# Fitting a Helical Binder to the Loops of a Bacterial Dehydratase

How does a rigid helix grip a surface made mostly of loops? That was the problem posed by this site on a bacterial dehydratase, where greasy side chains lay among charges and exposed backbone. Covering nonpolar surface generally pays, but stripping water from a polar group is costly unless it finds a new partner.

The target sequence was: MTLWFDDLTVGRAWSGASRTVTEADVDGFAELTWDRFPLHTSEEFAKRTAFGTRIAHGLLGLAFAHGLMWANTHELDDSVIAFIGIRDWKFLGPIYFGDTMRVEYEVVEQRRSTTKPDRGVIEFAVRVINQHGDVVQQGVKTMLIGSEKQ

The starting design, an 86-residue minibinder, was: SDDDEEAMEEAKRQLKKIIRRLLRRLDRTDSPPSAEEKRAVVREVTKLKPYLNDELQEVGFEVVGALAEGRAEARRVYEEALAKLE

Co-folded model of the target and the binder:
């Protein structure tokens, strides 16, 4: 069932969607983006860092968080007009190969457009959580969401 | 809020405990921490960061980075971090 702007009241929250991060995911992201920094691609290099082994790119974690939100319920498939911003995104801890990441997200702002009343801005506070319950990333995603047509 | 302040003060106390443990390790052994030991410390600090403000999250990052440094630099970082935590 589609959630429209008026359904996305402050405090509405979700959890559940998860994904295990693999070496293939990280290698693919490095190939796709050309971010081949050895922290993500060379075990010999990564062993000498504070992380002690290879870790996923921080931006891959953000990308997976976005994808996990979309895959969770599909309730926004028809109502999202645009993904318009990210703010205050923090990379709090590493994502190791083999970690299972899930998202929790909550509406923290619901603000109707003053010029186009058939839509508004929804801000989601997002937390990316590993299998140990550690919040490894968090931030705010800002989306333009349509109202249900009558 | 009072609950947010209590959580931050507890996170600060736990970070201090981690740093003091790392300083004691420097006194006990010349061996650098193993990959597994570094990973464990990284995980401990990561658990605290959501409850810390930006400045103290940076302190946590600096402490983690020092795990890969030589003994003198690591000691300097740990001592500075304790001073910032008061």
């Amino acid at each position: 069932m589609t959630l429209w702007f008026d359904d996305l009241t402050v405090g509405r929250a979700w959890s559940g969607a998860s994904r295990t991060v693999t070496e293939a995911d990280v290698d693919g992201f490095a190939e796709l983006t050309w971010d081949r920094f050895p922290l993500h691609t060379s075990e010999e290099f990564a062993k000498r860092t504070a992380f002690g082994t290879r870790i996923a790119h921080g931006l891959l974690g953000l990308a997976f968080a976005h994808g996990l939100m979309w895959a969770n319920t599909h309730e926004l498939d028809d109502s999202v007009i645009a993904f318009i911003g990210i703010r205050d995104w923090k990379f709090l801890g590493p994502i190791y190969f083999g970690d299972t990441m899930r998202v929790e997200y909550e509406v923290v702002e619901q603000r109707r457009s003053t010029t186009k009343p058939d839509r508004g801005v929804i801000e989601f506070a997002v937390r990316v959580i590993n299998q140990h319950g550690d919040v490894v990333q968090q931030g705010v995603k800002t989306m333009l969401i349509g109202s249900e047509k009558q | 809020s009072d609950d947010d302040e209590e959580a931050m003060e507890e996170a600060k106390r736990q970070l201090k405990k981690i740093i003091r443990r790392l300083l004691r390790r420097l006194d006990r052994t010349d061996s650098p921490p193993s990959a597994e030991e570094k990973r464990a410390v990284v995980r401990e600090v990561t658990k605290l960061k959501p409850y810390l403000n930006d400045e103290l999250q940076e302190v946590g990052f600096e402490v983690v980075g020092a795990l890969a440094e030589g003994r003198a630099e690591a000691r300097r970082v740990y001592e500075e971090a304790l001073a910032k935590l008061e």

Every structure and every effect on binding here came from a computer model's assessment of the interface, and none was measured.

The binder's second helix initially made most of the contacts, with help from the third. A script chose the changes, and each variant was built on and compared with the template, the best design up to that point.

## Arginine 43 to lysine, lysine 49 to arginine

With Lys43 and Arg49, predicted binding was weaker. In the starting binder, Arg43 had rested against the target's His132 and formed a salt bridge with its Asp134, while Lys49 had hydrogen-bonded to the backbone of target Leu92. The swap preserved charge, yet the model could not place this variant reliably.

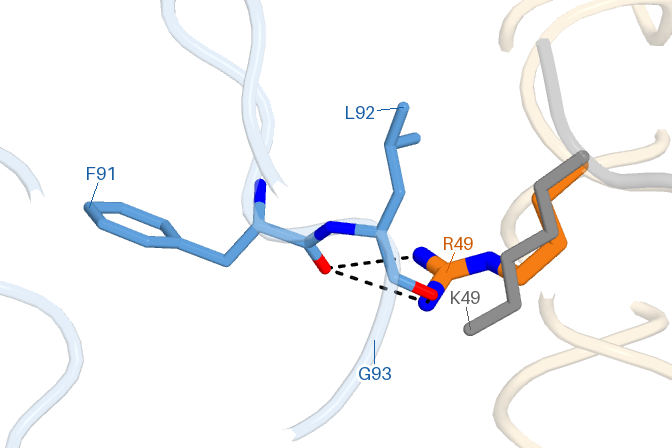
Lysine 49 to arginine is shown near target Phe91, Leu92 and Gly93, with the old side chain gray, the new one orange and target residues blue. Throughout, dashed lines are the polar contacts of just the one model drawn; the text goes by what most predictions agree on, which may be fewer bonds.

## Lysine 49 to glutamine

Glutamine at 49 was favored by the calculation and entered the template. It gave up the hydrogen bond to target Leu92 but still touched that residue, as binder Phe61 now did too. A neutral side chain may have suited this greasy spot better than lysine.

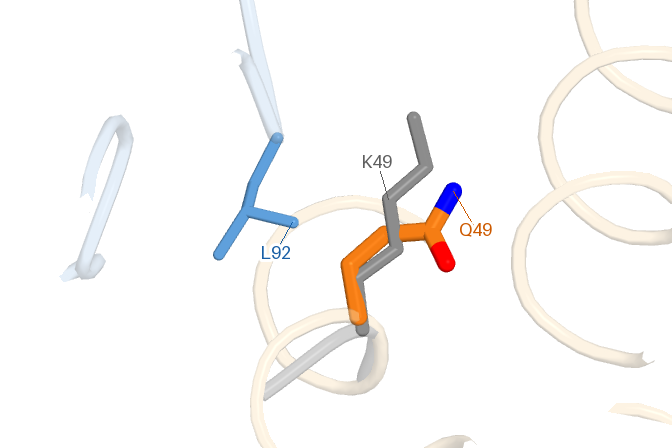
Lysine 49 to glutamine is shown beside target Leu92.

## Phenylalanine 61 to tryptophan

Tryptophan at 61, in the third helix, improved the modelled interface and was kept. Phenylalanine had touched only Leu92 on the target. The larger ring also reached the target's Phe51 and Gly93 and hydrogen-bonded to its Phe91 backbone. Indole combines a broad face with a hydrogen-bond donor, a plausible match for greasy loops with exposed backbone.

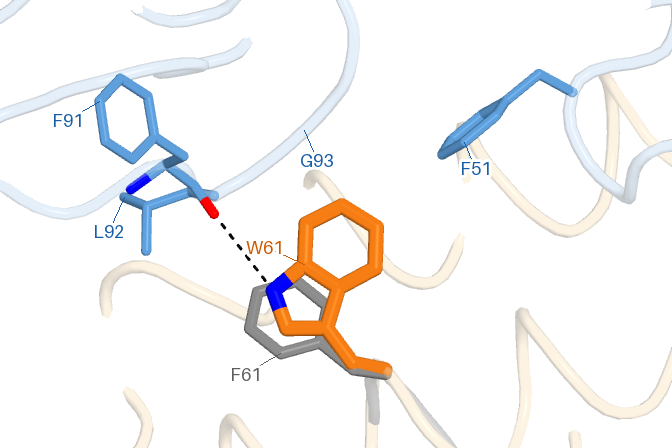
Phenylalanine 61 to tryptophan is shown among target Phe51, Phe91, Leu92 and Gly93.

## Tryptophan 61 to tyrosine, valine 64 to tyrosine

The double tyrosine variant was inferior by the score. Tyr61 kept the bond to target Phe91 but lost tryptophan's packing. Tyr64 bonded to the backbone of target Leu92, whereas valine had only grazed target Ala50. Even with a new salt bridge from binder Lys47 to target Asp134, the gains apparently fell short of the losses.

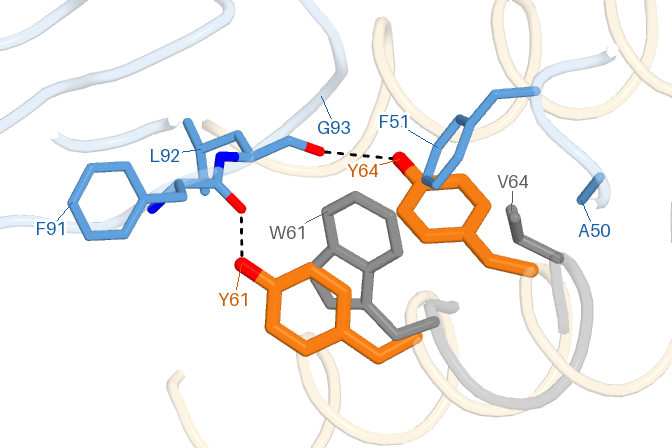
Tryptophan 61 to tyrosine and valine 64 to tyrosine are shown with target Ala50, Phe51, Phe91 and Leu92.

## Arginine 43 to histidine, glutamine 49 to phenylalanine

Together, His43 and Phe49 made predicted binding far weaker. Histidine offered target Asp134 a hydrogen bond in place of the salt bridge. Phe49 still met target Leu92, but binder Pro50 no longer did, and binder Trp61 lost its hydrogen bond. Either change could have been responsible.

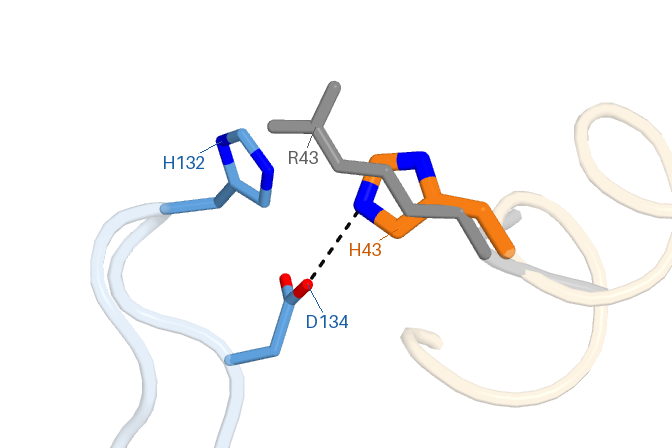
Arginine 43 to histidine is shown beside target His132 and Asp134.

## Aspartate 54 to tryptophan, valine 64 to glutamate

The calculation strongly disfavored Trp54 with Glu64, and produced no trustworthy complex. Tryptophan could not reproduce aspartate's salt bridge to target Lys90, and glutamate put a charge where valine had skimmed the target's nonpolar Ala50. Both were plausible costs.

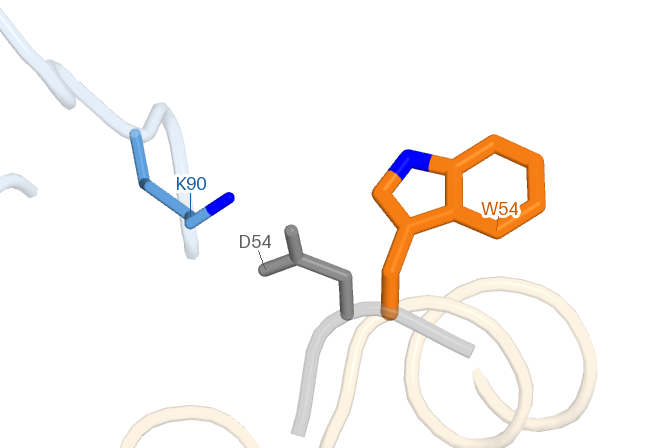
Aspartate 54 to tryptophan is shown near target Lys90.

## Glycine 65 to tyrosine, tyrosine 78 to tryptophan

With Tyr65 and Trp78, predicted binding was stronger, and both were carried forward. Glycine had scarcely reached target Ala50, while the new tyrosine lay against target Phe51. Position 78, in the binder's fourth helix, had no lasting target contact before or after. Aromatic packing was the likelier explanation, although neither change was tested alone.

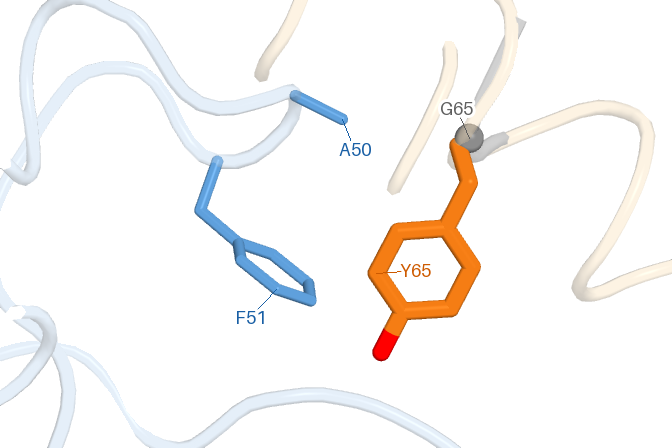
Glycine 65 to tyrosine is shown with target Ala50 and Phe51.

## Leucine 67 to valine

Valine at 67 left predicted binding essentially unchanged, so the template kept leucine. The shorter side chain lost contact with target Ala50, suggesting that this contact contributed little.

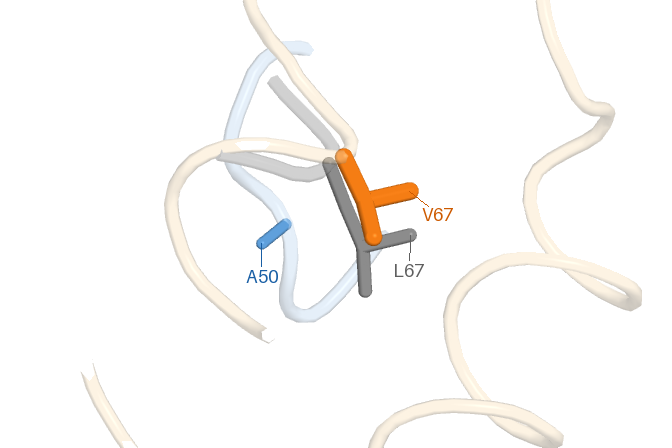
Leucine 67 to valine is shown near target Ala50.

## Glutamine 49 to valine

With valine at 49, the modelled interface deteriorated sharply. Like glutamine, it leaned on target Leu92, but the bond from binder Trp61 to target Phe91 disappeared. A side chain branching close to the backbone may have disturbed how the binder sat on that loop.

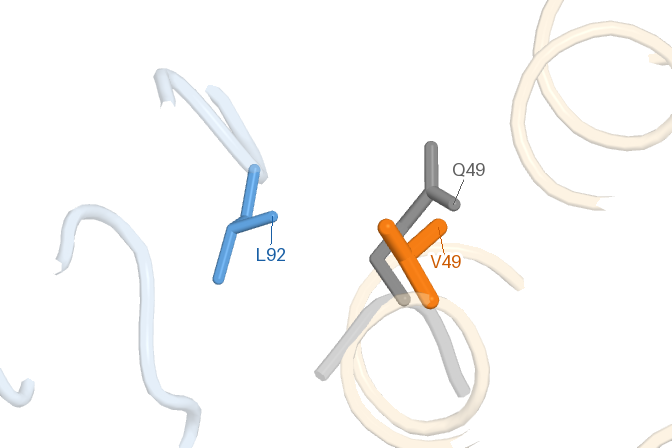
Glutamine 49 to valine is shown beside target Leu92.

## Glutamine 49 to threonine

Threonine at 49 was disfavored by the calculation. It kept the contact with target Leu92 and added a hydrogen bond to its backbone, yet binder Trp61 again lost its own bond. Threonine branches like valine, and its hydroxyl perhaps repaid part of the same cost.

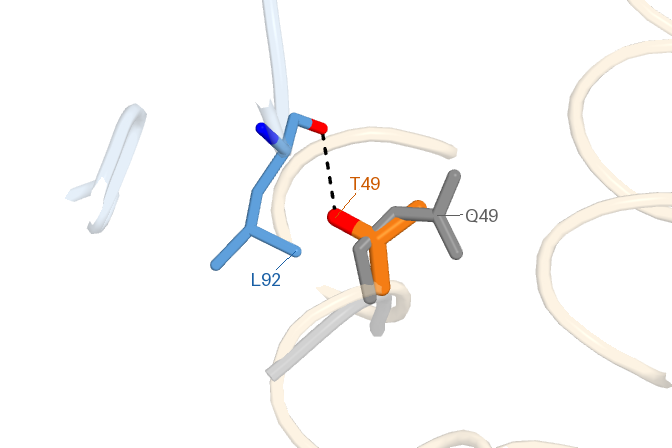
Glutamine 49 to threonine is shown beside target Leu92.

## Threonine 46 to isoleucine

Isoleucine at 46 proved far inferior by the score. Threonine had sat against the target's Gly93, and isoleucine also reached its Pro94 and Asp134. Meanwhile, binder Val42 lost target Phe51, binder Leu67 lost target Ala50, and binder Trp61 lost its hydrogen bond. Extra bulk against the loop probably displaced contacts elsewhere.

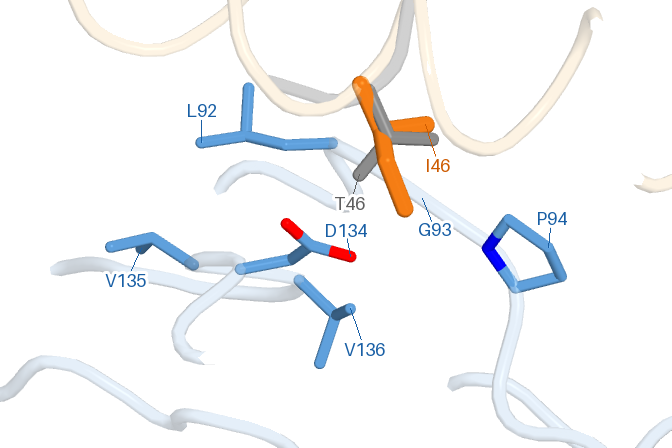
Threonine 46 to isoleucine is shown with target Gly93, Pro94, Asp134 and their neighbors.

## Valine 42 to glutamate, tyrosine 65 to methionine

Introducing Glu42 and Met65 weakened predicted binding. Glutamate retained valine's contact with the target's Pro94 and hydrogen-bonded to its Tyr96, but left its Phe51. Methionine still touched that ring, as tyrosine had. Binder Lys38 also lost a bond to the backbone of target Lys47. Charge may have been unwelcome in this nonpolar patch, though the two effects could not be separated.

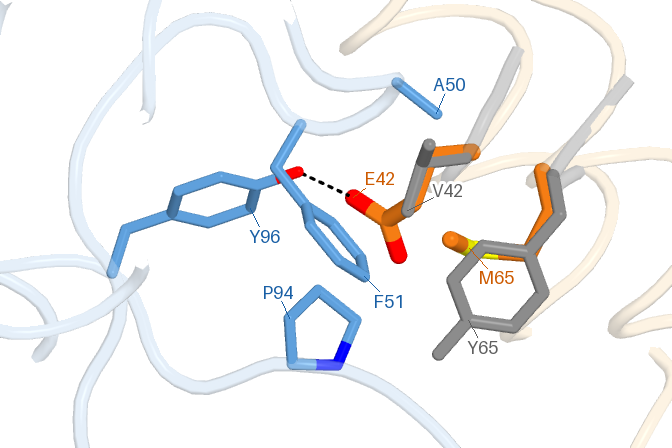
Valine 42 to glutamate and tyrosine 65 to methionine are shown with target Ala50, Phe51, Pro94 and Tyr96.

## Threonine 46 to phenylalanine

Phenylalanine at 46 was heavily disfavored by the calculation. No dependable binding arrangement emerged, but the result agreed with isoleucine in suggesting little spare room opposite target Gly93.

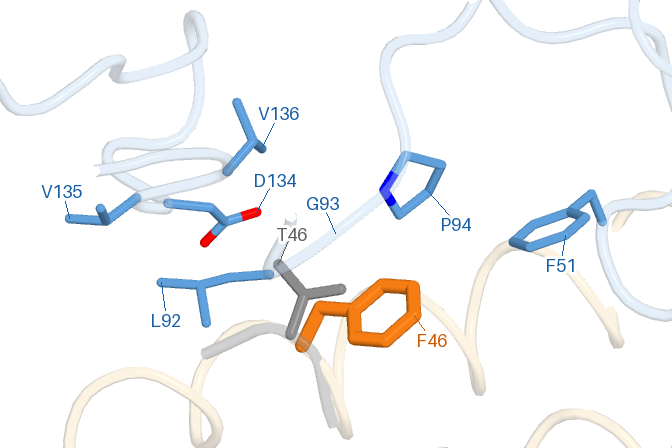
Threonine 46 to phenylalanine is shown with target Phe51, Gly93, Pro94 and their neighbors.

## Arginine 43 to glutamate, aspartate 54 to lysine

When Glu43 and Lys54 reversed both charges, the modelled interface deteriorated. The salt bridges to the target's Asp134 and Lys90 vanished. Glu43 merely brushed the target's Tyr96 and Asp134, and Lys54 found no stable partner, consistent with repulsion between like charges.

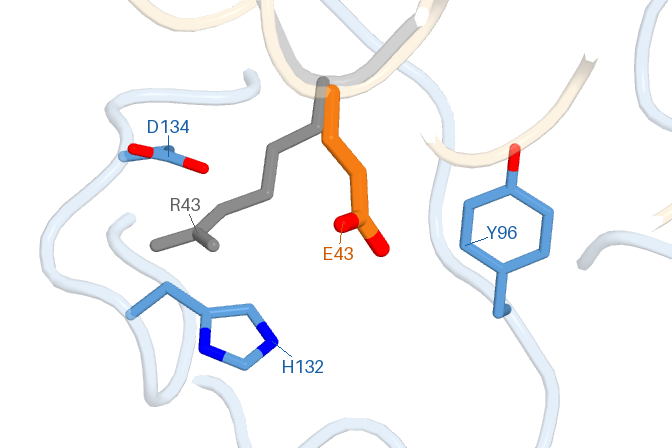
Arginine 43 to glutamate is shown near target Tyr96, His132 and Asp134.

## Valine 42 to isoleucine, leucine 67 to arginine

For Ile42 with Arg67, predicted binding was much weaker, and the binder's placement was uncertain. Valine had nestled against the target's Phe51 and Pro94, and leucine against its Ala50. Crowding at the first spot or charge at the second might have been to blame.

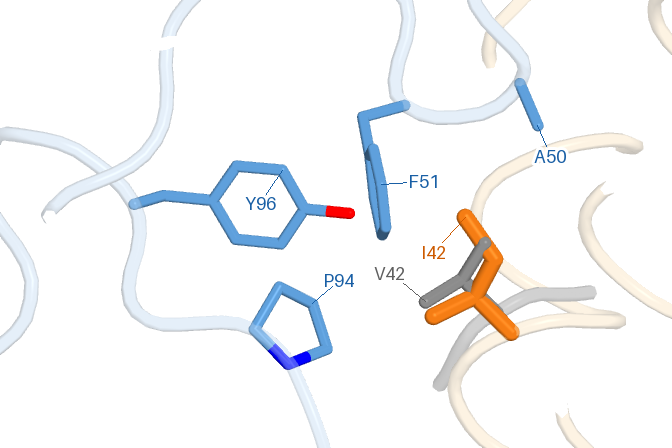
Valine 42 to isoleucine is shown among target Ala50, Phe51, Pro94 and Tyr96.

## Glutamate 58 to arginine, arginine 71 to lysine

The variant with Arg58 and Lys71 was superior by the score and became the template. Neither position engaged the target consistently, before or after, and binder Lys38 lost its bond to the backbone of target Lys47. The contacts did not explain this gain.

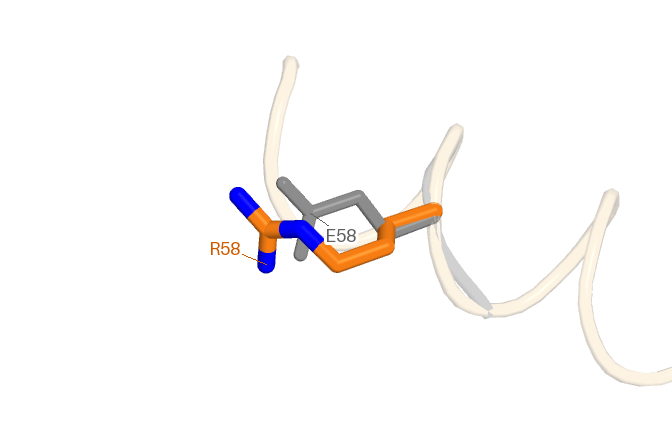
Glutamate 58 to arginine is shown, with no target residue close enough to draw.

## Aspartate 54 to tyrosine

Tyrosine at 54 gave weaker predicted binding. It made only glancing contact with target Lys90, where aspartate had formed a salt bridge. As a lone change, it offered the clearest evidence that this charge pair mattered.

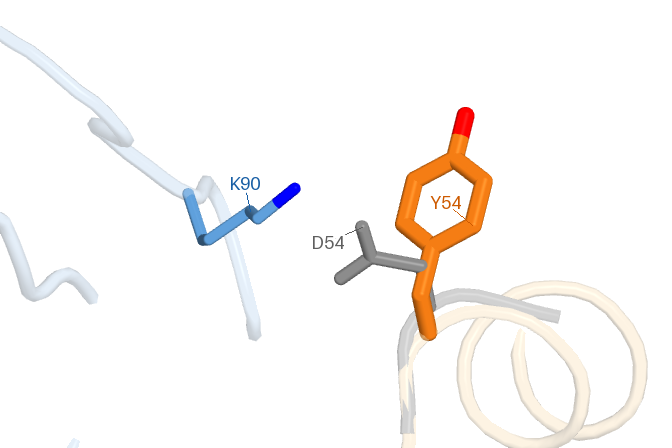
Aspartate 54 to tyrosine is shown near target Lys90.

## What the target asked of a binder

The best design carried Gln49, Arg58, Trp61, Tyr65, Lys71 and Trp78. Its interface was confidently modelled, and its predicted binding was far stronger than at the start.

Its sequence was: SDDDEEAMEEAKRQLKKIIRRLLRRLDRTDSPPSAEEKRAVVREVTKLQPYLNDELQRVGWEVVYALAEGKAEARRVWEEALAKLE

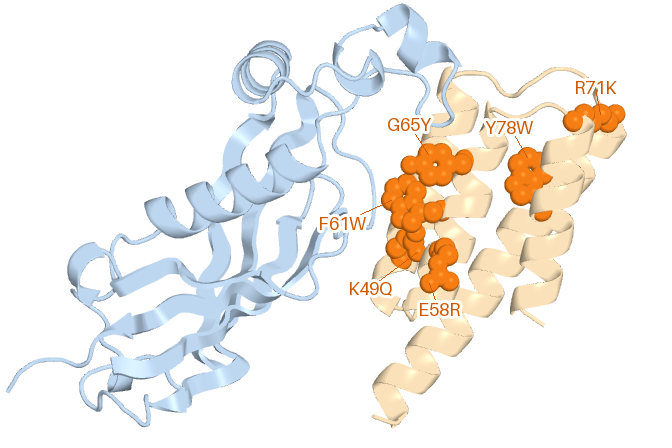
The final complex is shown with the target pale blue, the binder pale orange and the side chains that differ from the start as orange spheres.

The predictions favored aromatic cover for the target's Phe51 and its loop from Phe91 to Gly93. On the binder, that meant tryptophan at 61, supplying both packing and a backbone hydrogen bond, probably helped by tyrosine at 65. Glutamine did best among the residues tried at binder position 49, against target Leu92. The binder's compact Val42 and Thr46 suited the target's Pro94 and Gly93, while its positive Arg43 and negative Asp54 complemented the target's Asp134 and Lys90.

The calculations argued against extra bulk at binder position 46, short branched residues at 49, and giving up the salt bridges. New contacts did not improve predicted binding in any variant where the binder lost Trp61's packing or hydrogen bond.